Scientist: The target is a UspA domain-containing protein from Candidatus Melainabacteria bacterium.

Target sequence: MNVLLAISDRLFGDAIVRFAANHKWDAGTEFKLITVVAALQRQPGHSDEDKKIFFDEEMKLADRQLSQLKSVLMKALPDAYITYEVLVGSPSHEILECAKNWPAQFILLGSHGREGLEKMLLGSVSHYVACHAPCSFSIVRVANSDVLDFELQEEDIPVEMRTLG

Starting binder: MEKDFKIVAKVSKVGGKPVIDVYIYPKDADPEKTDPLITYEYYDGVLDATPPHPTGLPEEIVDAAFELMDELLKENQ

Structure prediction before any mutation:
């Protein structure tokens, strides 16, 4: 079975991996962790150099997170084959394309840990996957305490990106 | 569109917590003889979907199913 762990928000990574680590999987199950970084695109008022710096930093952070999450999952599931990949593009589109082409038999996503199903589907990625997924999926509520405890909560967004424009 | 599909719900409990199952069928399908196009299940912070969502199911029907699940969850907490 091919299981796709789609880390649509870096703050969800630990919760998604913990959920996968505590789930019972058939022998020979393969896991692929993905994160989608937005494609570099022209924006009025921002220099191309500044946009490239931000994109490069996002790629490095995504790669580092996925590498760390893979290591955690390997320790919990020592017999599993686990890979990861940073994709570039529209998050919802790239997640579903990956699920179709790998192929995935199961998609695992996170959502904000607010009360109610409506809150779980507020994210455009979660909603799009729920409507268009080519396979079975689970959307896991991420508790606020998990989000606050994740080391990336003080976000690595470069200061220069916040002052541009 | 809702008139082309039917939505069936079931509420149960596991460990004192509600389980909400919602099934989407073609409008004229007999649920006793036909598998659903998709099943959504909510339990304890996890939303599951099985079997895979078929291409072409309108977002409005999926949204209606989720609104029903949310209503039933609130009524049974």
């Amino acid at each position: 079975m091919n299981v796709l762990l789609a880390i649509s928000d870096r703050l969800f990574g630990d919760a998604i991996v913990r959920f996968a680590a505590n789930h019972k999987w058939d022998a020979g199950t393969e896991f692929k962790l993905i994160t989608v970084v937005a494609a570099l695109q022209r924006q009025p008022g921002h220099s191309d150099e500044d946009k490239k710096i931000f994109f490069d930093e996002e790629m490095k952070l995504a790669d580092r997170q996925l590498s760390q999450l893979k290591s955690v999952l390997m320790k919990a599931l020592p017999d599993a084959y686990i890979t990861y990949e940073v994709l570039v593009g529209s998050p919802s589109h790239e997640i579903l394309e990956c699920a179709k082409n790998w192929p995935a038999q199961f998609i695992l996503l996170g959502s904000h840990g607010r009360e109610g199903l409506e809150k779980m589907l507020l994210g455009s990625v979660s909603h799009y996957v729920a409507c268009h997924a080519p396979c079975s999926f689970s959307i896991v509520r991420v508790a606020n305490s998990d989000v606050l405890d994740f080391e990336l909560q003080e976000e690595d967004i470069p200061v220069e990106m916040r002052t541009l424009g | 569109m809702e008139k082309d599909f039917k939505i069936v719900a079931k509420v149960s409990k596991v460990g004192g917590k509600p389980v909400i199952d919602v099934y989407i069928y073609p409008k004229d399908a007999d649920p006793e003889k036909t598998d659903p196009l998709i099943t959504y299940e909510y339990y304890d912070g996890v939303l599951d979907a099985t079997p895979p969502h078929p291409t072409g199911l309108p977002e409005e029907i999926v949204d209606a199913a989720f609104e029903l699940m949310d209503e039933l969850l609130k009524e049974n907490q």

All structures and binding changes here are computed predictions, not laboratory measurements.

Is it true that editing the binder from F to Y at position 66 weakens binding?

Colleague: Yes, predicted binding falls sharply. F66, in the binder's first helix, rests against the target's L121 and A130, but with tyrosine the model cannot place the binder reliably. The added hydroxyl probably suits that nonpolar patch poorly.

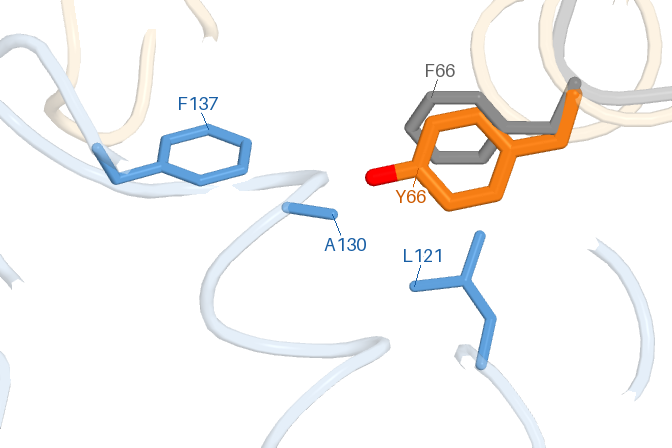
F to Y at position 66, overlaid near target L121, A130 and F137, with the old side chain gray, the new one orange and target residues blue. Here and below, any dashes link polar atoms that lie close in one sampled model; the text goes by what most predictions agree on, which may be fewer bonds.

Scientist: Does the binder attach better with F to L at position 66?

Colleague: No, it is predicted to attach less well. Leucine loses the target's L121 and only grazes A130. Binder K74 gains contact with target E118, but binder L47 and D70 lose interactions with target L117. Leucine seems too small to replace the ring, so F66 stays.

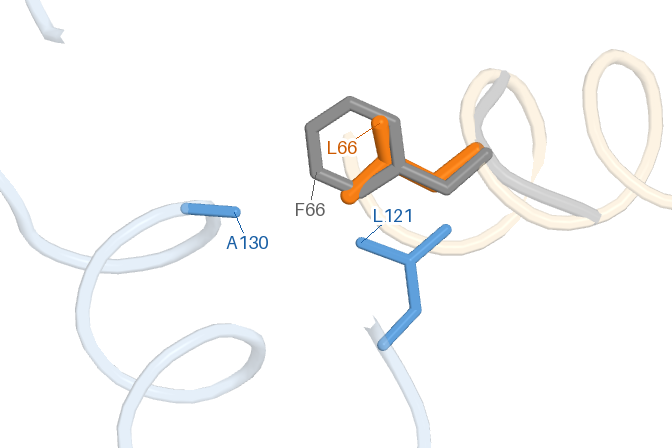
F to L at position 66, with target L121 and A130.

Scientist: What affinity change is expected for D to R at position 44?

Colleague: None to speak of in the prediction. This binder loop residue has no lasting hold on the target as aspartate, while arginine reaches the target's F150. That extra contact apparently adds little, and the edit is not kept.

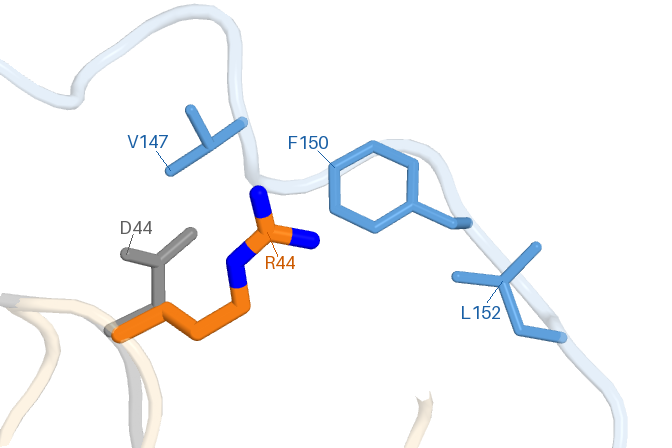
D to R at position 44, with target V147, F150 and L152.

Scientist: Is binding gained or reduced with L to G at position 47?

Colleague: Greatly reduced, by prediction, with no dependable bound arrangement. L47, on the binder's fourth strand, touches the target's L117, L121 and I139 and forms a backbone hydrogen bond with I139. Glycine removes the nonpolar side chain and may also loosen the strand.

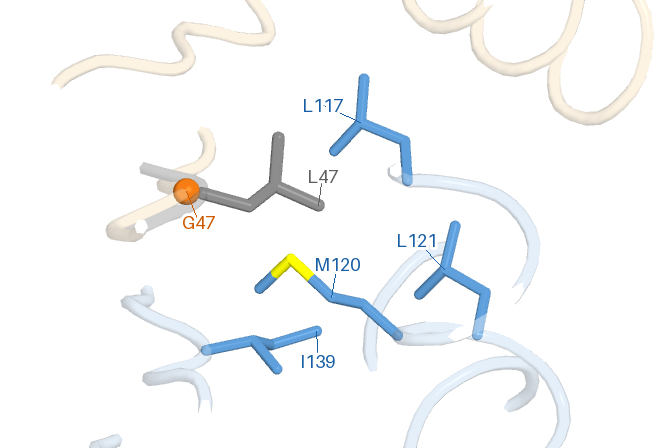
L to G at position 47, overlaid near target L117, M120, L121 and I139.

Scientist: Which way does V to L at position 46 shift affinity?

Colleague: Steeply downward, the prediction says. V46, on the same strand, sits against the target's F19, and the leucine variant yields no trustworthy complex. Valine is compact and branches near the backbone, which suits strands, so leucine may spoil both fit and strand shape.

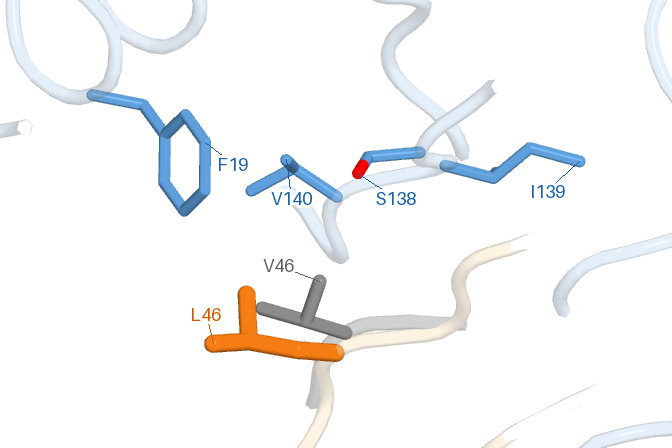
V to L at position 46, overlaid near target F19, S138, I139 and V140.

Scientist: Does the variant with H to V at position 53 bind more poorly than the best design so far?

Colleague: No, it is predicted to bind more strongly, and the edit is carried forward. H53, in a binder loop, touches the target's C131 and hydrogen bonds to its backbone, whereas valine makes no consistent target contact. The contacts do not explain the gain.

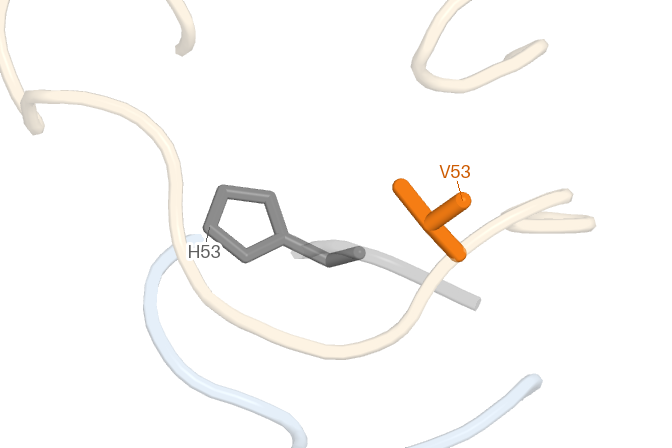
H to V at position 53, with no target residue close enough to be drawn.

Scientist: With V53 in place, does V to F at position 46 improve attachment?

Colleague: No, predicted attachment is much poorer. Binder V46 now touches both F19 and V140 of the target, and phenylalanine leaves the binder's placement uncertain. Together with the leucine result, this suggests little room for anything larger than valine.

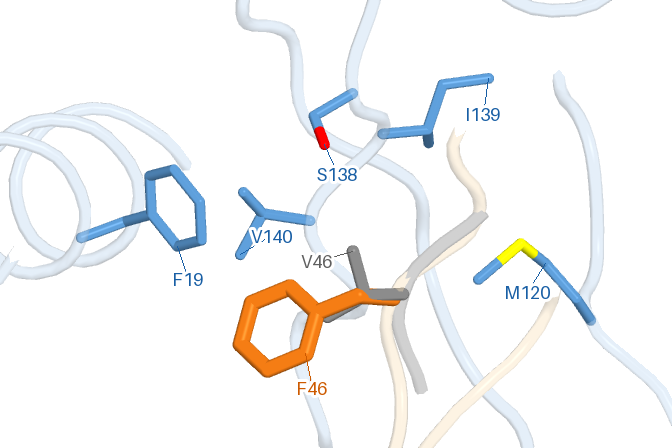
V to F at position 46, with target F19, M120, S138, I139 and V140.

Scientist: What do you expect for L to F at position 47?

Colleague: A decrease in predicted affinity. Phenylalanine keeps leucine's contacts with the target's L121, F137 and I139, including the backbone hydrogen bond, but loses L117, and the binder sits differently. Nonpolar character alone seems insufficient, with leucine's shape fitting better.

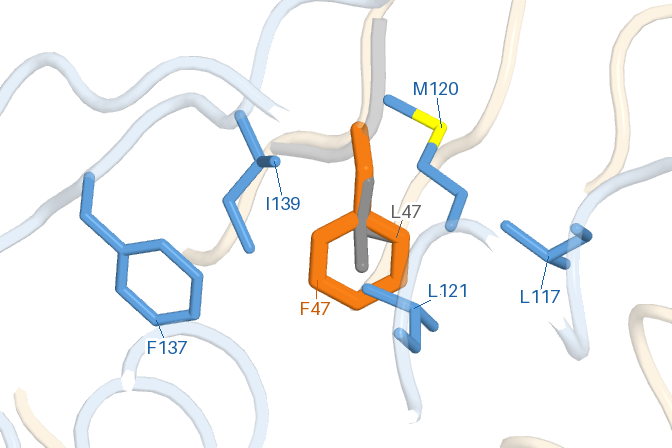
L to F at position 47, with target L117, M120, L121, F137 and I139.

Scientist: Does G to Q at position 56 gain or lose binding?

Colleague: It gains in the prediction, and this becomes the best design so far. Glycine in this binder loop has no regular target contact, while glutamine lies against the target's H132 and hydrogen bonds to it. Binder P51 and P54 also meet target A133 and P134 respectively, and binder T55 forms a backbone hydrogen bond with A133. Although binder E59 loses target C131, the closer engagement of the loop plausibly outweighs that.

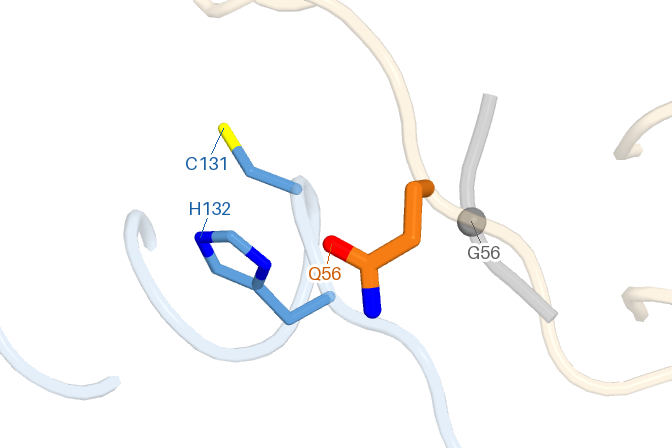
G to Q at position 56, with target C131 and H132.

Scientist: In which direction does L to F at position 57 move affinity?

Colleague: Downward, by a large predicted margin. L57, in the same loop, forms a backbone hydrogen bond with the target's C131, which phenylalanine merely brushes. The binder repositions: its E59 regains C131, but its P51 and P54 lose contacts with target A133, P134 and C135. The bulkier ring may displace the loop.

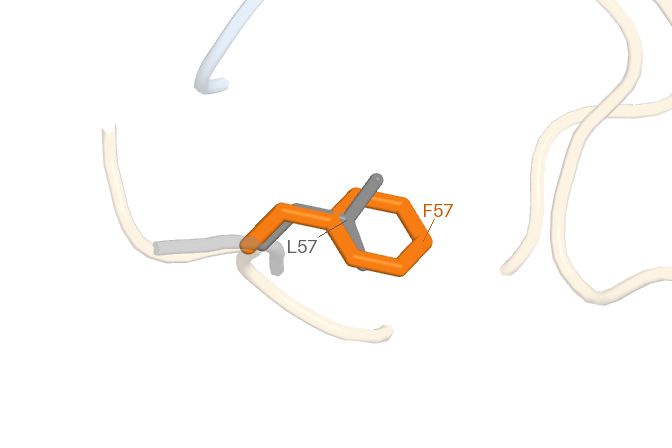
L to F at position 57, with no target residue close enough to be drawn.

Scientist: Is the variant with P to D at position 54 weaker than the best design so far?

Colleague: Yes, far weaker as modelled. Proline rests on the target's P134, which aspartate hardly reaches. Binder P51 loses target A133, and the backbone hydrogen bonds from binder T55 and L57 disappear. Contacts gained by binder L47, M69 and E59 do not compensate. Proline's rigidity probably helps shape the loop, so it stays.

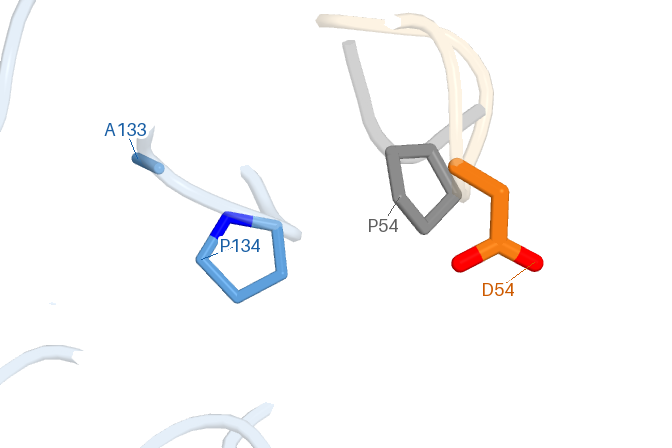
P to D at position 54, with target A133 and P134.

Scientist: Does the binder hold on better after P to M at position 51?

Colleague: Yes, it is predicted to hold on better, and the edit is kept. Proline in this loop touches the target's A133, C135 and S136. Methionine keeps C135 and makes a backbone hydrogen bond to S136, perhaps helped by the backbone NH that proline lacks.

The binder also resettles, its V46, L47 and E59 picking up target V140, L117 and C131 respectively. In exchange, binder P54 leaves target P134, binder T55 loses its bond to target A133, and binder Q56 no longer lies against target H132. The gain may reflect that whole rearrangement.

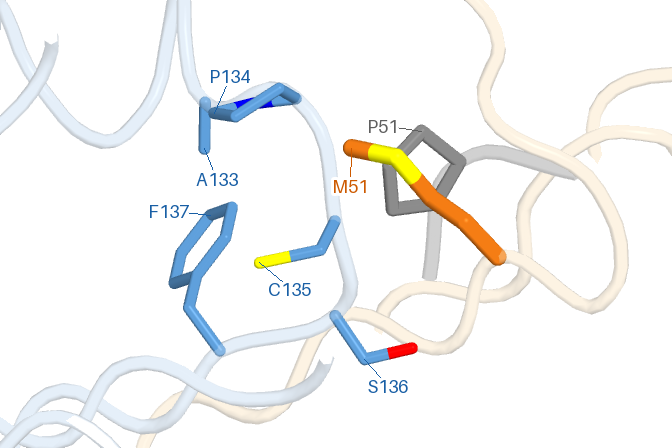
P to M at position 51, with target A133, P134, C135, S136 and F137.

Scientist: What is the expected effect of A to Y at position 49?

Colleague: A large drop in predicted affinity, with no convincing placement of the binder. A49, on the fourth strand, nestles against the target's F137 and shares a backbone hydrogen bond with it. Tyrosine is probably too big to let the strands lie so close.

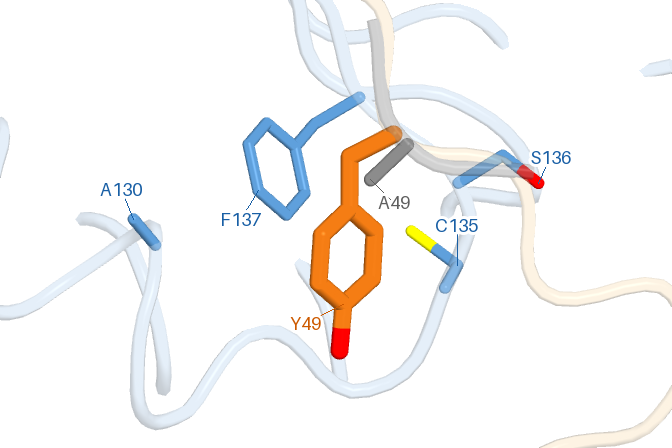
A to Y at position 49, overlaid near target A130, C135, S136 and F137.

Scientist: Is binding gained or reduced with L to R at position 47?

Colleague: Heavily reduced in the model, which finds no reliable docking. Arginine would bring a charge to where leucine meets the target's nonpolar L117, L121 and I139. With glycine and phenylalanine also faring worse, the site seems to need a medium-sized hydrophobic side chain.

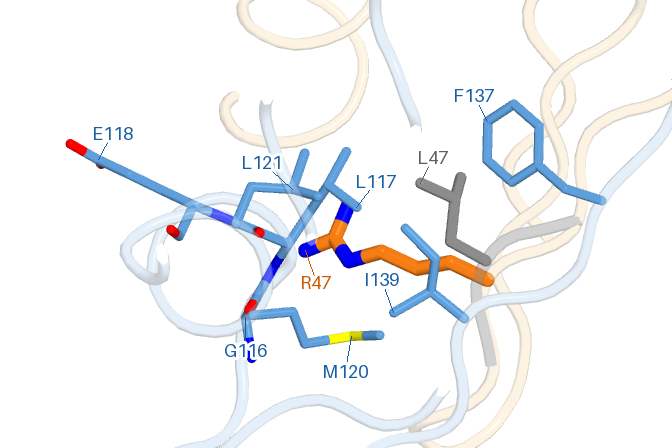
L to R at position 47, overlaid near target L117, M120, L121, F137 and I139.

Scientist: Which way does affinity go with M to N at position 51?

Colleague: Downward, according to the prediction, so methionine stays. Asparagine retains both the contact with the target's C135 and the backbone hydrogen bond to S136, so the contacts do not account for the loss. A backbone NH alone seems insufficient, and methionine's longer, nonpolar side chain may matter.

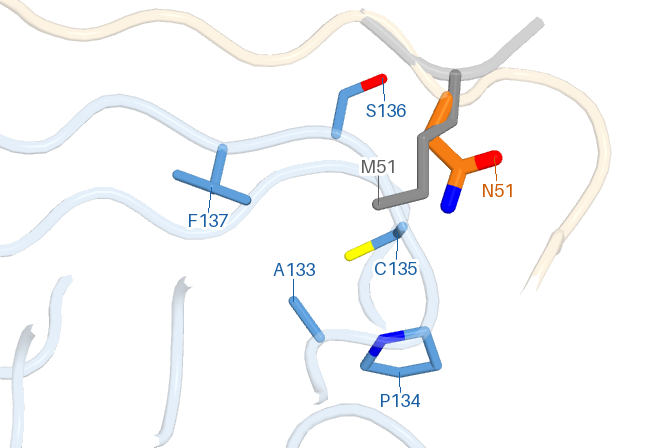
M to N at position 51, with target A133, P134, C135, S136 and F137.

Scientist: Which design is best overall?

Colleague: The one carrying H to V at position 53, G to Q at position 56 and P to M at position 51. Its predicted binding is far better than the starting design's, and its interface is modelled with confidence.

Final binder: MEKDFKIVAKVSKVGGKPVIDVYIYPKDADPEKTDPLITYEYYDGVLDATMPVPTQLPEEIVDAAFELMDELLKENQ

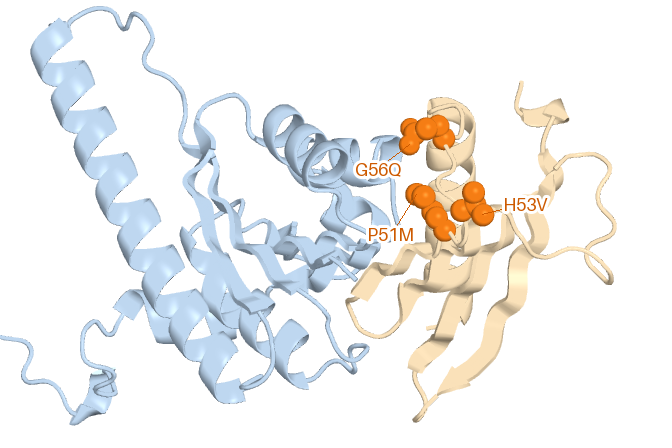
The whole final complex, with the target pale blue, the binder pale orange and side chains that differ from the start as orange spheres.

Scientist: What does this target want from a binder?

Colleague: The predictions favor a strand paired with the target's own, with backbone hydrogen bonds from binder G45, L47 and A49 to target R141, I139 and F137. Along it, they prefer compact valine at 46, leucine at 47 and small alanine at 49, while binder D48 hydrogen bonds to target S138.

Beside the strand, they favor phenylalanine at binder position 66 against target L121 and A130. Binder Y42 and M69 cover target L117, binder E59 and V62 meet target C131, and binder D63 and D70 add hydrogen bonds, though none of these six is tested by an edit.

The gains all come from the binder's loop: methionine at 51 against target C135, valine at 53 without direct contact, and glutamine at 56, which ends up hydrogen bonded to the backbone of target A133. The predictions favor keeping P54 and L57 there, and avoiding extra bulk at 46, 49 and 57, glycine, a ring or a positive charge at 47, tyrosine or leucine at 66, aspartate at 54 and asparagine at 51.